The starting design is an antibody Fv that lies across several strands and loops of ApaG, a protein from Shewanella pealeana. The structures and binding effects we discuss are plausible, but all are computed rather than measured.

Target: MNQLAASVSVDVQTAYIETQSSPDEDKYLFSYTITISNLSNEAITLKSRHWCITDADGRKSEVHGTGVVGETPTIKPNSSYEYTSGTVLETPLGVMEGSYTMVDSDGNEFEAPISAFRLSIPGLLH

Starting design: VH: QITLKESGPTLVKPTQTLTLTCSFSGFSLDTSDVGVGWIRQPPGKALEWLALIKDERLKFHTTSLKTRLTISKDTSKNQVVLTMTNMDPVDTATYYCARNESEEPEFRRRYNIWGQGTTVTVSS VL: ELVLTQPPSVSAAPGQKVTISCSGSSSDFARQVVSWYQQLPGTAPKLLIYDNSKRPSGIPDRFSGSKSGTSATLGITGLQTGDEADYYCGTLDGSLFGAVFGGGTELTVL

Computed backbone of the complex, before any changes:
Amino acid sequence: MNQLAASVSVDVQTAYIETQSSPDEDKYLFSYTITISNLSNEAITLKSRHWCITDADGRKSEVHGTGVVGETPTIKPNSSYEYTSGTVLETPLGVMEGSYTMVDSDGNEFEAPISAFRLSIPGLLH
Amino acid sequence: QITLKESGPTLVKPTQTLTLTCSFSGFSLDTSDVGVGWIRQPPGKALEWLALIKDERLKFHTTSLKTRLTISKDTSKNQVVLTMTNMDPVDTATYYCARNESEEPEFRRRYNIWGQGTTVTVSS
Amino acid sequence: ELVLTQPPSVSAAPGQKVTISCSGSSSDFARQVVSWYQQLPGTAPKLLIYDNSKRPSGIPDRFSGSKSGTSATLGITGLQTGDEADYYCGTLDGSLFGAVFGGGTELTVL
């Protein structure tokens, strides 16, 4: 793992959006709020994102895109960047994981992994 | 060239159902990266978002009017249809359809190309 | 429920600069991007700014946008009489799938 990548912390909070979901139509909407913390001593810039989304039936989809929410933020040392986005699943449970492509202060690219996190309607576990 | 145009009645009586059609060209709703939304504007007042469709499984409605609104598409005709039940004089407005852009899975809702609007008056 | 607040009106002379503010009622707005729409008298709205600060093709660089926290700003320099219009900010609503617009700002060029 790149040493700078180990200094990037990615925290995720998820929520089920019941008011716009329709379980009878297999439509389950979720939000995720991501906090990207730069624990290093140099500025880093988010350039792109890669998501792998797996639903409860094992169907996978991938997303590659420039930036996040229309931005390519530069995160100063010991600072964080927070954003909220969302996705739609056809099942009440799924998993998201991926990576950000980052650029360090010298212009070198590196990957910051995003650990798998679950999207689930309330009360589904167990 | 991307265009959208609204059509439908310009006068509706209270309690009647309004049906508006958005006819568009220059893009397709076959993919999930674009949609068509409806926004209205009462005379001299602000814009109010009503609904958005990306495909038959991805429809969204403003919460306050959800029980009165239906949105659907006819991909073969490049049309989106908005139906609003139980019309009232306060629903008098200019109704716009507009092309929506978003990047998956992120939900950025910008309306980049608008129709010219159609004015609907609700009166007895 | 997210409310976007704009001043009802602003005015300035031709050639001058004006700013139009857009304030969100909740911290959720801080995590979202804003769009700005221009509505010339008797016409449909036109997208001016998206993703806080980006201009669609054909929008001159005298229109600018910025956002910090729960506040966003549209800036217009080199004002022209053709800029007289209503200006609306917009973002995602609290469901993250719908939209909410500000109340609009009437720009008068004197």

Numbering runs sequentially along each chain. Binder residues are marked VH or VL, and unmarked residues belong to the target.

In CDR-H3, VH Pro105 rests on a hydrophobic patch including Trp51 and Val63, while VH Glu106 pairs with Arg49. VL Phe97 covers Ile17, Gln20 and Leu29. Further salt bridges join VH Arg57 to Glu90 and VL Arg31 to Glu82.

## Round 1: Three acids and a ring

Problem: Should the combination of VH E104L and E106M with VL D51L and F97V be avoided?

Solution: Yes, predicted binding drops. The mutations remove the charge VH Glu106 offers Arg49 and shrink the ring covering Leu29. Either could matter, but no reliable pose emerges to tell us.

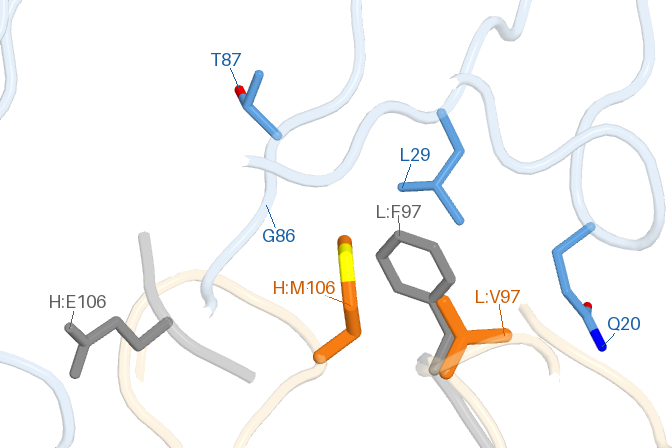
VH E106M and VL F97V near Gln20, Leu29, Gly86 and Thr87, with old side chains gray and overlaid on the new pose, new ones orange and target residues blue. Throughout, dashed lines are the polar contacts of just the one model drawn; a bond that most other predictions lack is treated as absent in the text.

## Round 2: The CDR-H3 tip

Problem: How do VH P105Y, E106I, F107H and R108Y affect the thermodynamic favourability of binding?

Solution: It is predicted to stay about level. The pose shifts: VH Tyr105 meets Val88 instead of the hydrophobic patch, and VH Ile106 lies on Gly86 and Thr87. VH Glu104 takes over pairing with Arg49, perhaps compensating.

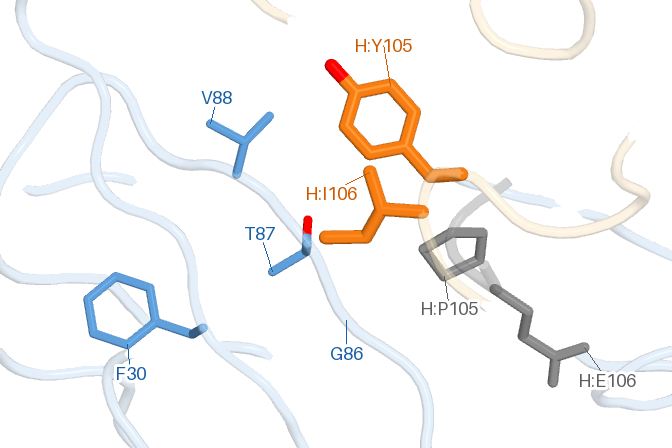
VH E106I and P105Y near Phe30, Gly86, Thr87 and Val88, with the old binder superimposed.

## Round 3: Polar replacements

Problem: Would you expect VH H61T with VL R31K, V33N and D51T to loosen the binder's hold?

Solution: Yes, the modelled hold loosens. The original residues touch Gln20, Glu82, Val69 and Gly70, respectively. Polar asparagine may suit Val69 poorly, but the new pose is too uncertain to assign blame.

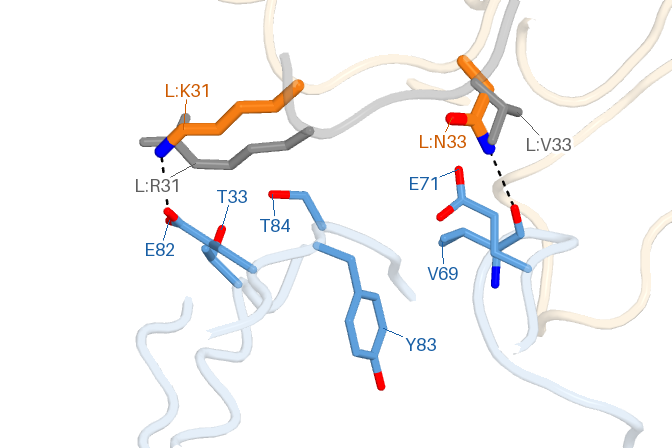
VL R31K and V33N near Val69, Glu71, Glu82 and Tyr83.

## Round 4: Serine and methionine

Problem: Is binding preserved, improved or reduced following VL N52S and F97M?

Solution: Roughly preserved, in the prediction. Serine drops the hydrogen bond to Glu71, and methionine keeps Gln20 and Leu29 but loses Ile17. The VL Arg31 salt bridge also goes, while VH Glu106 gains a bond to the Gly70 backbone, possibly offsetting the losses.

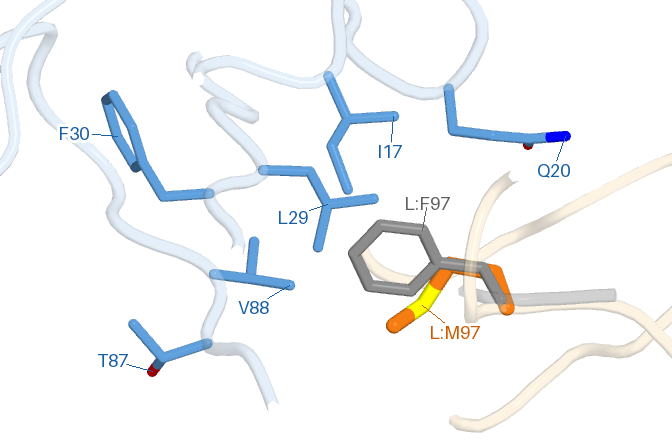
VL F97M near Ile17, Gln20 and Leu29.

## Round 5: Valine at VH 106

Problem: Can you say whether the binder attaches better after VH E106V?

Solution: No, it is predicted to attach about as before. Valine cannot pair with Arg49 and settles against Gly86, Thr87 and Val88. VH Glu104 inherits the bonds to Arg49 and the Val69 backbone, suggesting that a neighbouring acid can stand in.

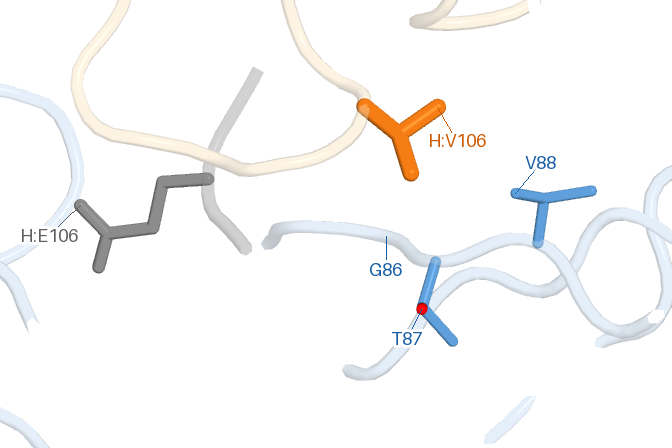
VH E106V near Gly86, Thr87 and Val88, with the old binder superimposed.

## Round 6: Alanine at VH 106

Problem: Compare the VH E106A variant with the working design: which binds more tightly?

Solution: Neither; they are computed to be about equivalent. Alanine cannot make glutamate's side-chain bonds to Arg49 and Val69, and without a dependable pose we cannot see what compensates.

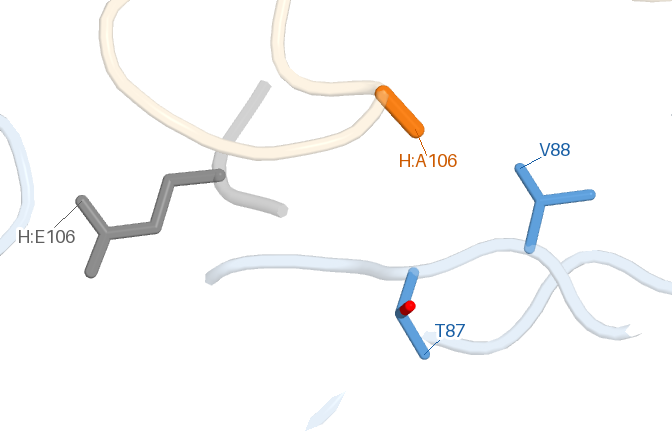
VH E106A near Thr87 and Val88, with the old binder superimposed.

## Round 7: Two VL charges

Problem: Should VL R31Y with D51L be avoided?

Solution: Yes, binding is expected to drop. Tyrosine lacks arginine's charge for Glu82, and leucine replaces a small acid beside Gly70. Either might be costly, though the new arrangement is unresolved.

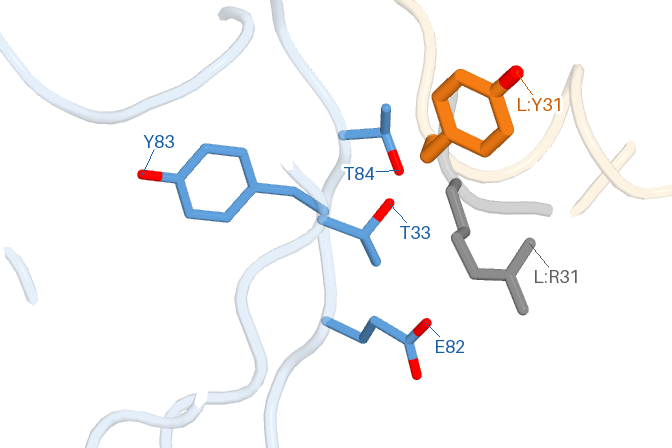
VL R31Y near Thr33, Glu82, Tyr83 and Thr84.

## Round 8: Across the VH loops

Problem: How do VH D30S, V36I, K54Y and E104K affect the favourability of binding?

Solution: It goes down in the prediction. Of the original residues, only VH Glu104 even grazes the target, at Arg49 and Val63. Lysine there might repel Arg49, but we have no trustworthy pose to check.

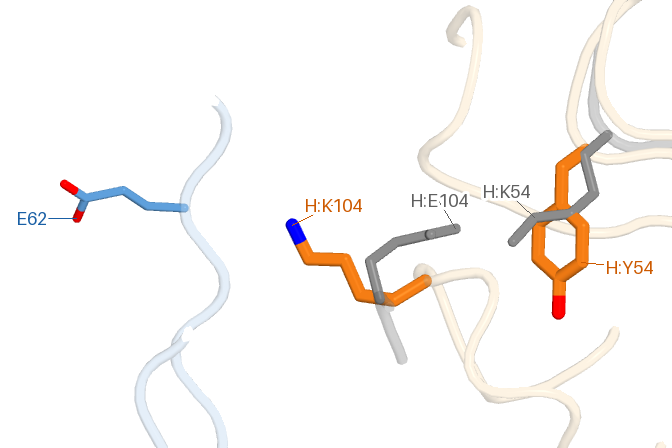
VH E104K and K54Y, shown with Glu62.

## Round 9: A methyl group in CDR-L3

Problem: Would you expect VL A99G to loosen the hold?

Solution: No, the modelled hold is essentially unchanged. Neither residue keeps contact with the target, and gains and losses elsewhere seem to balance. Our working design is still the starting one.

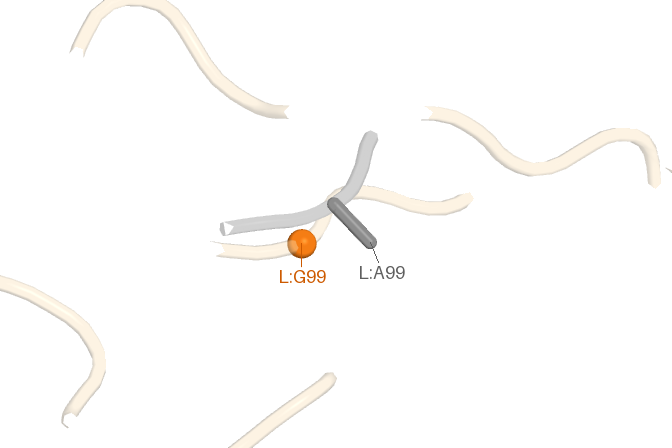
VL A99G, with no target residue close enough to draw.

## Round 10: Leucine at VH 108

Problem: Is binding preserved, improved or reduced following VH R108L?

Solution: Improved, by prediction, and this becomes the working design. Arginine lies against Val69 and Gly70, whereas leucine makes no lasting contact. The benefit may be indirect: VH Glu104 replaces VH Glu103 as a partner of Arg49 and bonds to the Val69 backbone.

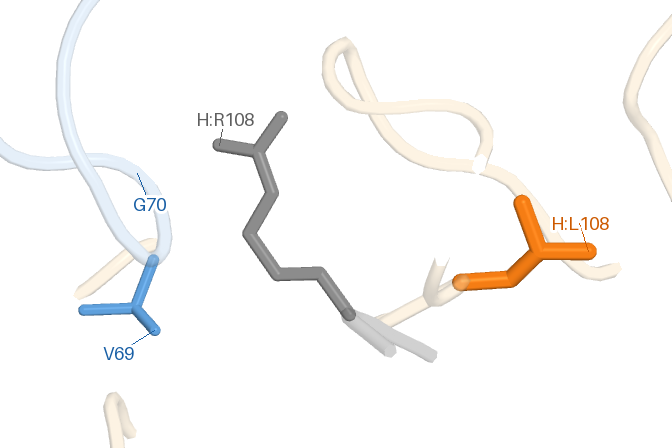
VH R108L near Val69 and Gly70.

## Round 11: Glutamate and phenylalanine

Problem: Can you say whether the binder attaches better after VH L58E and R109F?

Solution: No, it is predicted to attach less well. VH 58 goes from brushing Lys27 to placing an acid against nonpolar Val88, and VH 109 loses Val69. The pose shifts, and VH Glu104 gives up its new bonds. Any of these could contribute.

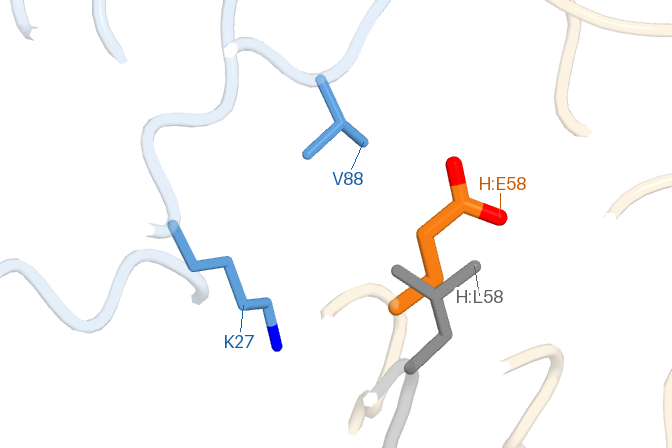
VH L58E near Lys27 and Val88.

## Round 12: Tyrosine at VH 104

Problem: Compare the VH E104Y variant with the working design: which binds more tightly?

Solution: The working design does, as modelled. Its glutamate pairs with Arg49 and bonds to the backbone of Val69 and Gly70, while tyrosine only leans on Val63. VH Glu103 picks up Arg49, so the lost backbone bonds may be the larger cost.

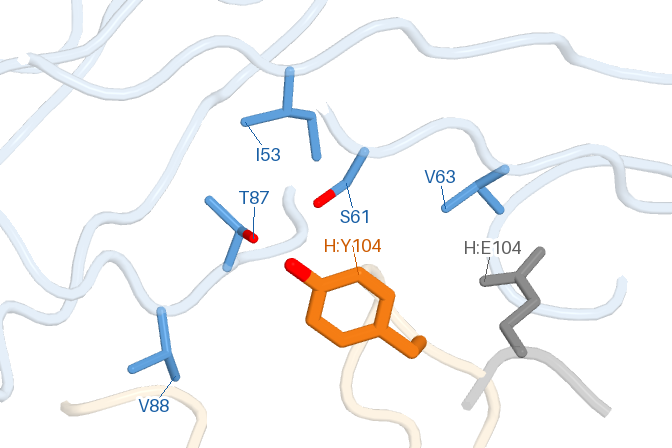
VH E104Y near Ile53, Ser61, Val63 and Thr87, with the old binder superimposed.

## Round 13: Both CDR3 loops

Problem: Should VH L108R with VL G98T be avoided?

Solution: No, predicted binding rises greatly, and both enter the working design. The restored arginine meets Val69. Threonine only brushes Gln20, but VL Leu96 gains a backbone hydrogen bond to Gln20, VL Phe97 reaches Ser31, and VH Phe107 reaches Leu29.

Notice that this variant differs from the start only by VL G98T, which therefore accounts for its advantage over the start. Replacing flexible glycine with branched threonine may steady CDR-L3.

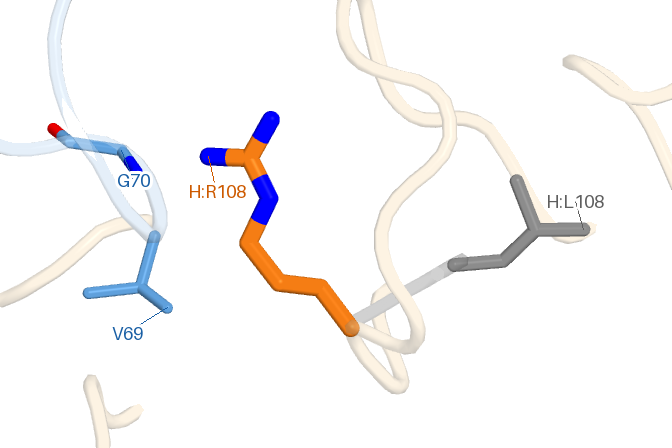
VH L108R near Val69 and Gly70.

## Round 14: Modest side-chain changes

Problem: How do VH E101D and S102N with VL V34A and A99G affect the favourability of binding?

Solution: It goes up slightly in the prediction, and all four are carried forward. None of these positions holds the target, before or after. VL Gln32 gains a bond to the Thr84 backbone while VH Glu104 loses its salt bridge. The loops may be adjusting, but no single mutation can take credit.

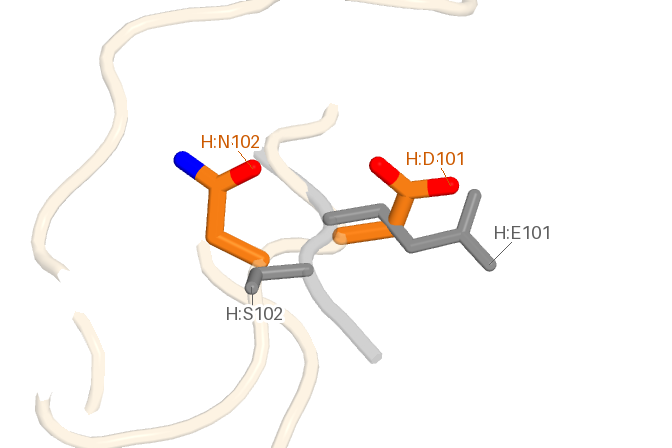
VH E101D and S102N, with no target residue close enough to draw.

## Round 15: Two arginines

Problem: Would you expect VH R108N with VL R31G to loosen the hold?

Solution: Yes, the modelled hold loosens greatly. Asparagine abandons Val69 and Gly70. Glycine keeps the backbone bond to Thr84 but has no side chain for Glu82 or Tyr83. CDR-H2 also loses contacts with Glu90, Val88 and Leu29. Since VH Arg108 is replaceable in rounds 2 and 10, suspicion leans toward VL R31G, though it is not tested alone.

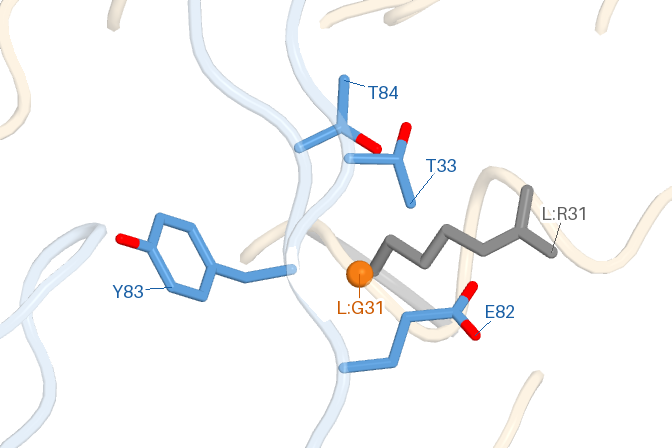
VL R31G near Thr33, Glu82, Tyr83 and Thr84.

## Round 16: A hydroxyl and a longer acid

Problem: Is binding preserved, improved or reduced following VH F107Y and VL D28E?

Solution: Preserved, by prediction, so the working design stays. Tyrosine retains Gly86 and Thr87 but loses Leu29, and the longer acid just reaches Thr84. New polar bonds from VH Arg57 and VH Glu104 may make up the difference.

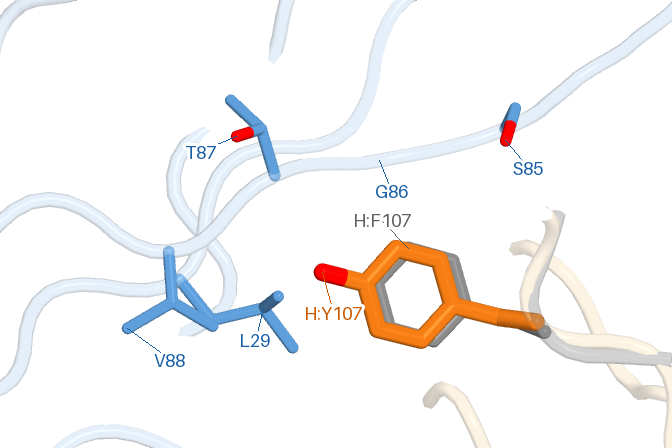
VH F107Y near Leu29, Ser85, Gly86, Thr87 and Val88.

## What the target wants

The best design comes from round 14 and is predicted to bind far better than the start. It carries VH E101D and S102N with VL V34A, G98T and A99G.

Final design: VH: QITLKESGPTLVKPTQTLTLTCSFSGFSLDTSDVGVGWIRQPPGKALEWLALIKDERLKFHTTSLKTRLTISKDTSKNQVVLTMTNMDPVDTATYYCARNDNEEPEFRRRYNIWGQGTTVTVSS VL: ELVLTQPPSVSAAPGQKVTISCSGSSSDFARQVASWYQQLPGTAPKLLIYDNSKRPSGIPDRFSGSKSGTSATLGITGLQTGDEADYYCGTLDGSLFTGVFGGGTELTVL

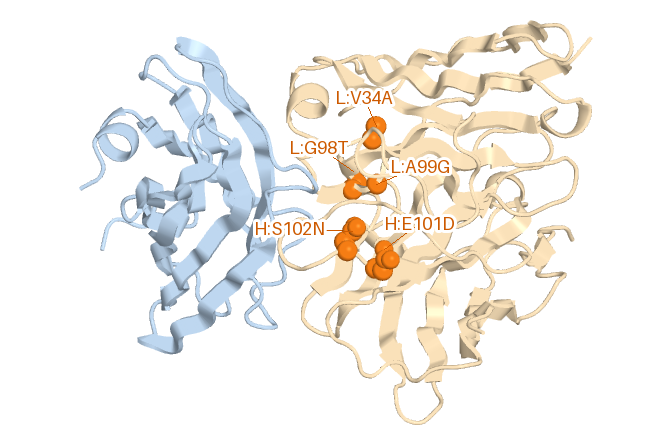
The final complex, with the target pale blue, the binder pale orange and side chains that differ from the start as orange spheres.

The predictions favour hydrophobic packing flanked by complementary charges. VH Phe60, VH Phe107 and VL Phe97 gather around Leu29, while VH Leu58 covers Val88. VL Arg31 meets Glu82, and VH Arg57 meets Glu90. A CDR-H3 acid serves Arg49 and the Val69 backbone, a job open to glutamate at either VH 104 or VH 106. The clearest gain comes from threonine at VL 98, probably through loop support.

The predictions disfavour tyrosine at VH 104 when that position supplies the acid. They also disfavour every combination tried that replaces VL Arg31 or VL Asp51, although other mutations always accompany those changes.